Biochemist: Which surface of the target, an archemetzincin from Bryobacterales, does this minibinder cover?

Structural biologist: It covers a largely hydrophobic loop, a neighbouring helix, the edge of a strand and a histidine-rich pocket. Every structure and binding effect I describe is computed rather than measured.

Biochemist: The target sequence is MLESVELVPAGLAGAVGAPGVEILDRIAVRLARLLHVRIPVRTGALDISAAWHEERQQVWSTEVLALMNGAPRQPGMVRVAYTELDLAVPVLTFVFGEALLGGASAVVSLRRLRNEYYGFPPDEDLLLDRAVKETLHELGHTRGLRHCHDLRCVMSSAHAVERVDIREAAFCRECAEGWSAFG

The 70-residue binder starts as MSSEFFNFNKEFETNEKYKKFYEKLMKRVEERIDDDSDPDEEYEIIVEIYQEALEENPDIAPNIKRVVVI

This is the structural model for those sequences.
């Protein structure tokens, strides 16, 4: 049973690339309304320097999950790390996030969710909407859900930010049933 | 043969920790992705290849005992 979701900023040594607490607080408000669980926000940053790959100038998201999985947590808690750094896996140009399927860890990058990345003016409300959708997507993975073929389901695959924008911040009926049955 | 989603990373070619893992990934990409692949199908196939390779090489991410997904 999911009882809480802890939001944690993540960056390199000295908290370089870790998001400020304000955006995590806003994500927490949205998630609490959607999920009806406790959403504590941690102020201390997770050091993800071990997952930094200098040649790509990216953090390898799978290594972040490995770092997180060694840390103790309360029963029924999922932890989501957030970074301003770009994420990738070896075979993809980038990823927005990654999670342990049926597990308790996920990581999300805000970098390619920001308008500025694409050369547009900053839009903090759009960033929030995108981050909530990406967080729900990764939380769905922690509840055992895989990708959905319904493009508006939050579990749909997204290889570009425009595909994130098509999603609703909601699970389709079938994915919602899978979420409820997890466990 | 080039894909907008696939990223060739020299670090994985030459680093002994990742070399076998990378070679496995590249072999499967060549086997399963062709010039006519639909971009959405191609992306999902690449994701599947990565997941399979991690499951077969647990020393790459040693604290992970579960399937990862993107």
């Amino acid at each position: 049973m999911l009882e809480s979701v802890e939001l944690v900023p993540a960056g390199l040594a000295g908290a370089v690339g870790a998001p400020g607490v304000e955006i995590l607080d806003r994500i927490a408000v949205r998630l609490a309304r959607l999920l009806h669980v406790r959403i504590p926000v941690r102020t201390g940053a997770l050091d993800i320097s071990a997952a930094w790959h200098e040649e790509r100038q990216q953090v390898w998201s799978t290594e972040v999950l490995a770092l997180m999985n060694g840390a103790p947590r309360q029963p029924g808690m999922v932890r989501v790390a957030y970074t301003e750094l770009d994420l990738a896996v070896p075979v993809l140009t980038f990823v927005f996030g990654e999670a342990l399927l049926g597990g308790a860890s996920a990581v999300v990058s805000l970098r390619r969710l920001r308008n500025e990345y694409y050369g547009f003016p900053p839009d903090e409300d759009l960033l929030l909407d995108r981050a909530v959708k990406e967080t729900l997507h990764e939380l769905g993975h922690t509840r055992g859900l895989r990708h959905c073929h319904d493009l508006r389901c939050v579990m749909s695959s997204a290889h570009a930010v425009e595909r994130v924008d098509i999603r609703e911040a909601a699970f389709c009926r079938e994915c919602a049933e899978g979420w409820s049955a997890f466990g | 043969m080039s894909s907008e989603f696939f990223n060739f990373n020299k670090e994985f070619e030459t680093n002994e920790k990742y070399k076998k893992f990378y070679e496995k990934l590249m072999k499967r990409v060549e086997e399963r992705i062709d010039d006519d692949s639909d971009p959405d199908e191609e992306y999902e196939i690449i994701v599947e290849i990565y997941q399979e390779a991690l499951e077969e090489n647990p020393d790459i991410a040693p604290n992970i005992k579960r399937v990862v997904v993107i």

With that as the parent sequence, does F8Y reduce the binder's affinity for the target?

Structural biologist: No, predicted affinity seems steady. Neither ring makes lasting contact with the target from this binder loop position, so the added hydroxyl has no evident partner there. The parent sequence stays.

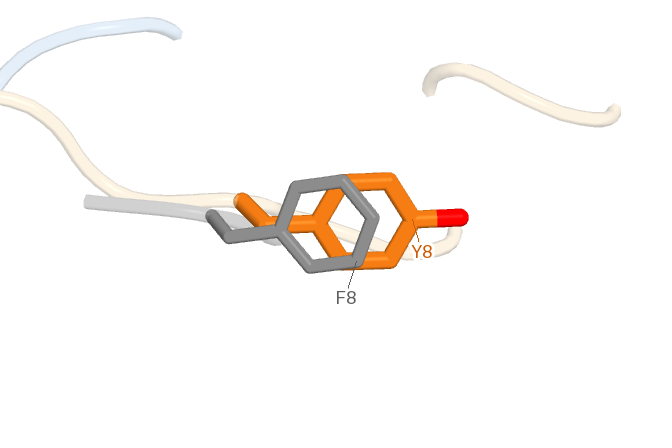
F8Y is shown with the old side chain gray and the new one orange, with no target residue, otherwise blue, near enough to draw. Here and below, any dashes link polar atoms that lie close in one sampled model; some don't hold up in repeat predictions, and the text doesn't count them.

Biochemist: Where does the F6Y variant land relative to the parent sequence?

Structural biologist: On par in the predictions, so it is not kept. Either ring in this loop rests against target V91. The tyrosine adds a backbone hydrogen bond to V91, while binder F5 loses its own to target T93, perhaps an even trade.

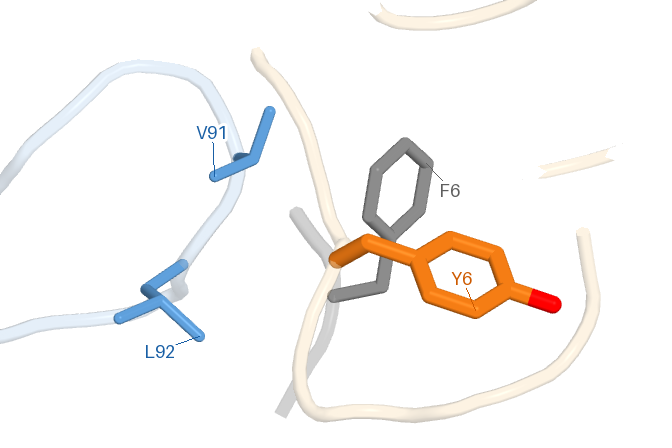
F6Y is shown beside target V91 and L92.

Biochemist: Is F5T+Y50N worth pursuing for binding?

Structural biologist: No, it is predicted to bind far worse. In the parent sequence, loop residue F5 touches target H159 and bonds to the T93 backbone. Y50, on the binder's third helix, lies against target V89, P90 and V91 and hydrogen-bonds to W60 and T62. The variant cannot be placed reliably. Losing aromatic bulk is a plausible cause, but neither change is isolated.

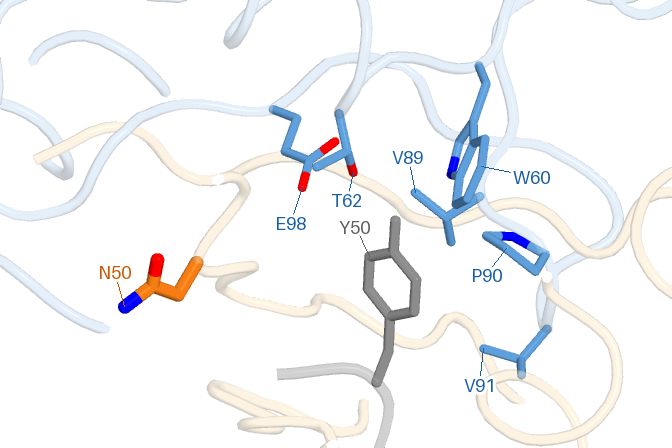
Y50N is overlaid on the parent's pose, near target W60, T62, V89, P90 and V91.

Biochemist: Is E11H+F12E+Y50V a gain-of-affinity combination?

Structural biologist: No, predicted affinity falls sharply, and the binding position is again uncertain. On the parent's first helix, E11 hydrogen-bonds to target H53 and E55, and F12 sits against W60 and P90. A charge replacing F12 and a short valine replacing Y50 could both leave hydrophobic surface poorly covered, though their effects cannot be separated.

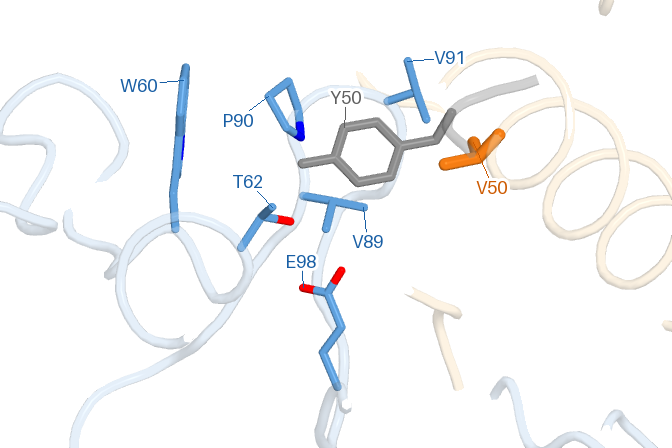
Y50V is shown with target W60, T62, V89, P90 and V91.

Biochemist: Can I order F12Y+E44Q without worrying about losing binding?

Structural biologist: No, binding is expected to drop. Binder Y12 gives up the phenylalanine's hold on target W60 and P90. On the third helix, Q44 keeps the glutamate's hydrogen bond to target S157 but loses H147. The binder's terminal I70 also loses bonds to target H137 and H141. Either change could be responsible.

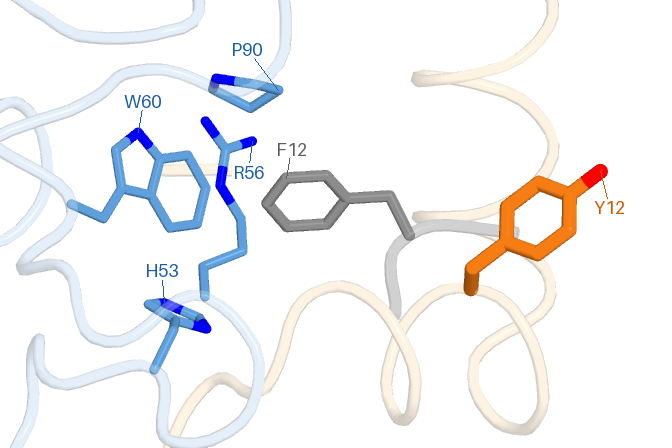
F12Y is shown among target H53, R56, W60 and P90.

Biochemist: Suppose I claim E11Q+F12M+I70N binds better than the parent sequence. Do you agree?

Structural biologist: I disagree; it is modelled as about equal and is not kept. Binder Q11 trades hydrogen bonds for contact with target E55, while M12 retains W60 and meets H53 instead of P90. At the tail's end, N70 loses isoleucine's contacts with target V89 and E98 but bonds to the backbone of F96, G97 and A158, which may compensate.

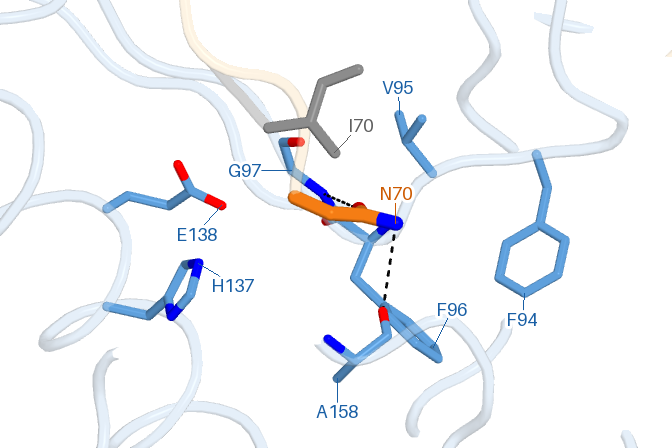
I70N is shown with target V95, F96, G97, H137 and A158.

Biochemist: Does K17I+V67I reduce affinity?

Structural biologist: No, computed affinity seems steady, and the parent sequence stands. Position 17, on the binder's second helix, has no persistent target contact either way. In the tail, I67 only grazes target L101, where valine has both packing and a backbone bond. New contacts elsewhere, including binder F12 with target V91, may offset that.

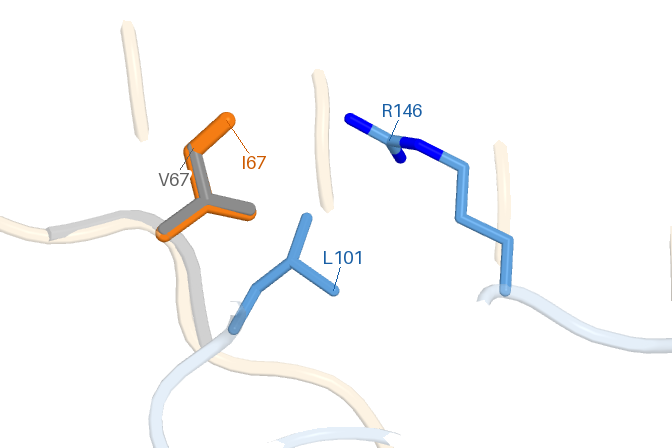
V67I is shown near target L101 and R146.

Biochemist: Where does Y18K+I60L land against the parent sequence?

Structural biologist: Below it in predicted binding, with no dependable placement. Binder Y18, on the second helix, and I60, in a loop, both lean on target W60, and Y18 hydrogen-bonds to target E63. Disturbing the cover over that tryptophan may be the cost, but I cannot assign it to one change.

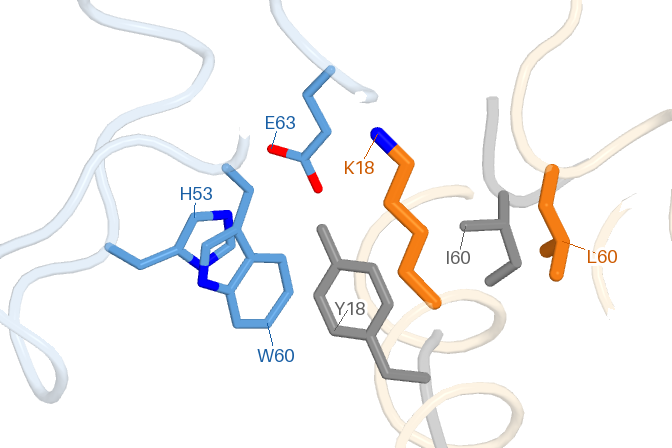
Y18K+I60L is shown around target H53, W60 and E63.

Biochemist: Is N7K+V69D worth pursuing?

Structural biologist: Yes, it is predicted to bind better, and it becomes the parent sequence. Loop residue K7 keeps asparagine's contacts with target R56, V91 and T93, despite sharing R56's charge. In the tail, D69 keeps the backbone bond to target A99 and contact with H141, but loses L101. An acid might suit the nearby target histidines and R146, yet no new bond explains the gain, and neither change is tested alone.

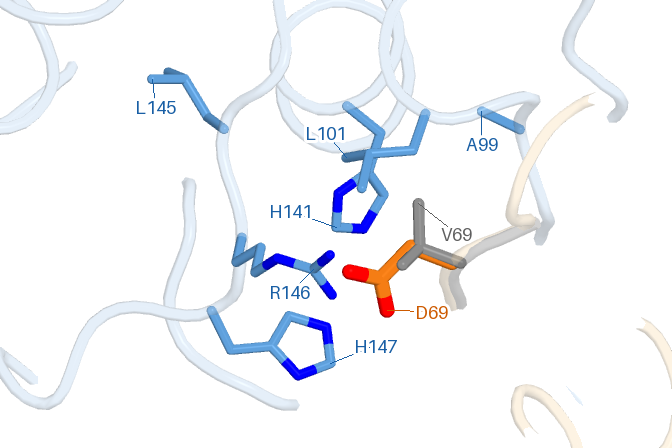
V69D is shown with target A99, L101, H141, R146 and H147.

Biochemist: Is N63L a gain-of-affinity change?

Structural biologist: No, it reduces predicted affinity. This binder loop residue keeps its backbone bond to target N69 and touches A66 instead of G70. Binder I64 meanwhile loses target L65, so leucine may nudge the loop out of its fit.

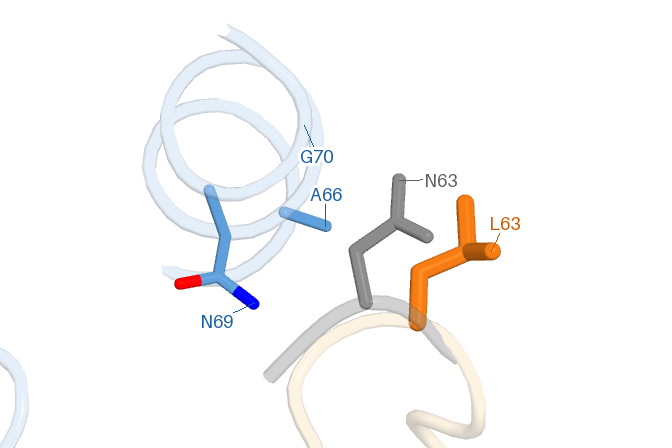
N63L is shown beside target A66, N69 and G70.

Biochemist: Can I order A61F without risking binding?

Structural biologist: Yes, binding is expected to improve, and the change joins the parent sequence. The alanine in this loop only brushes target T62 and A66, whereas phenylalanine settles against T62 and E63. The larger side chain probably covers helix surface that a methyl group cannot reach.

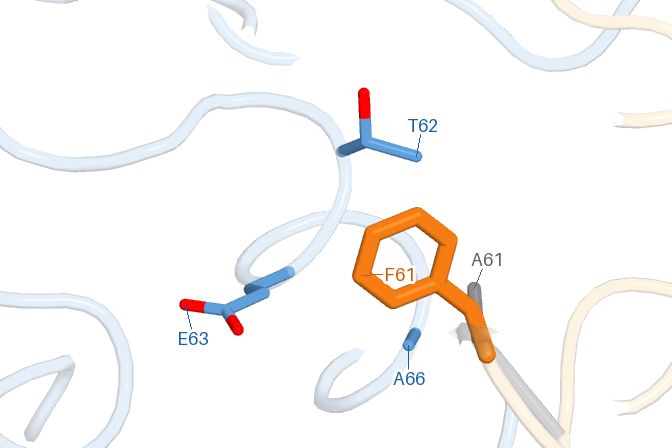
A61F is shown against target T62, E63 and A66.

Biochemist: My claim is that F5A+Y18H+F61L is a better binder than the parent sequence. Agree or disagree?

Structural biologist: Disagree; it is predicted to bind worse. Binder A5 loses the contact with target H159 and the backbone bond to T93, and H18 lets go of target W60 and E63. Binder L61 keeps target T62 and E63 and adds W60 and A66. That suggests the cost lies at positions 5 or 18, without proving it.

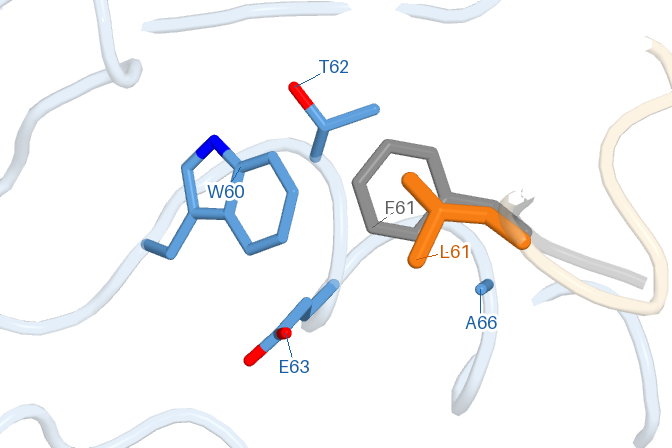
F61L is shown with target W60, T62, E63 and A66.

Biochemist: Does N63G reduce affinity?

Structural biologist: No, modelled affinity seems steady, so the parent sequence is unchanged. Glycine sheds asparagine's side-chain contacts with target A66, N69 and G70, while keeping the backbone bond to N69. A side chain appears dispensable here, even though leucine is unfavorable.

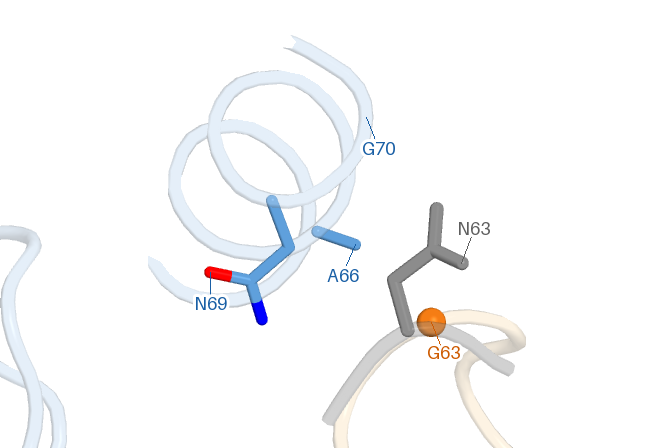
N63G is shown beside target A66, N69 and G70.

Biochemist: Where does S3V+N63G+V67P land?

Structural biologist: Above the parent sequence in predicted binding, and all three changes carry forward. Position 3, in the binder's opening loop, has no stable target contact before or after, and G63 again keeps only its bond to target N69. Binder P67 preserves valine's packing and backbone bond with target L101. Proline may stiffen the tail in a useful shape, but the contacts do not explain the gain. Since N63G alone is neutral, the other changes or the combination presumably matter.

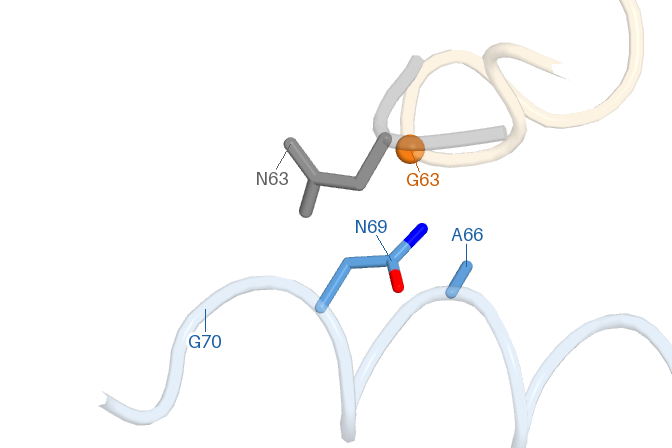
N63G, as part of S3V+N63G+V67P, is shown with target A66, N69 and G70.

Biochemist: Is M1L worth pursuing?

Structural biologist: Not for binding, which is predicted to be unchanged. Neither side chain engages the target consistently from the binder's N-terminus, and methionine stays.

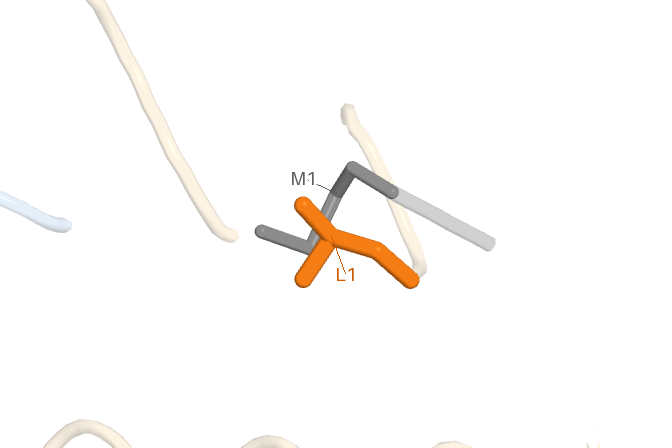
M1L is shown with no target residue close enough to draw.

Biochemist: Is F8Y+E11K a gain-of-affinity pair?

Structural biologist: No, computed affinity is about the same, and the pair is not kept. Binder position 8 still has no steady partner. K11 replaces glutamate's hydrogen bonds to target H53 and E55 with packing against H53 and a salt bridge to E63. Binder F5 loses target T93 and H159, which may cancel any benefit.

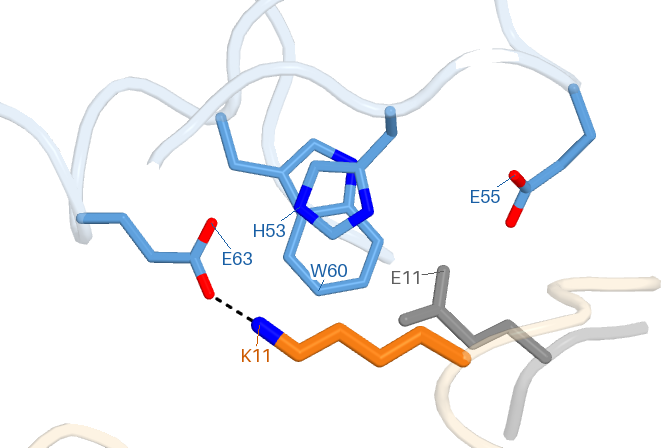
E11K is shown among target H53, E55, W60 and E63.

Biochemist: Which design is best overall?

Structural biologist: The one carrying S3V+N7K+A61F+N63G+V67P+V69D. It is predicted to bind far better than the start, with a confidently modelled interface. Its sequence is MSVEFFKFNKEFETNEKYKKFYEKLMKRVEERIDDDSDPDEEYEIIVEIYQEALEENPDIFPGIKRPVDI

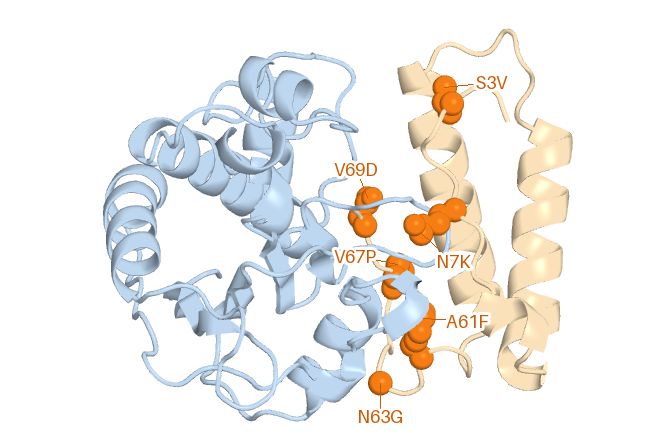
The whole final complex is shown with the target pale blue, the binder pale orange and the side chains that differ from the start as orange spheres.

Biochemist: So what does this target want from a binder?

Structural biologist: The predictions favor hydrophobic cover for the target's V89 to L92 loop and W60, supplied by binder F6, F12, L25, Y43, I46 and Y50. They also favor a large hydrophobic side chain at binder position 61, against target T62 and E63. Phenylalanine there is the only gain traced to a single change. Beside this patch, binder acids D40 and E44 meet polar partners, the first pairing with target H159 and R163, the second with H147 and S157.

Backbone bonds hold the modelled ends, joining binder F5 and K7 to target T93 and V91, and binder P67, D69 and I70 to target L101, A99 and the histidine pocket. The favored tail has glycine at 63, proline at 67 and aspartate at 69, although each enters alongside other changes.

The predictions argue against leucine at binder position 63 and against combinations that strip the rings from F5, Y18 or Y50, most strongly those involving Y50. Variants with glutamate or tyrosine at 12 also fare worse, while one with methionine holds level, so a nonpolar side chain looks safest there. The changes at binder positions 1 and 8, which lack steady target contact, offer no predicted benefit.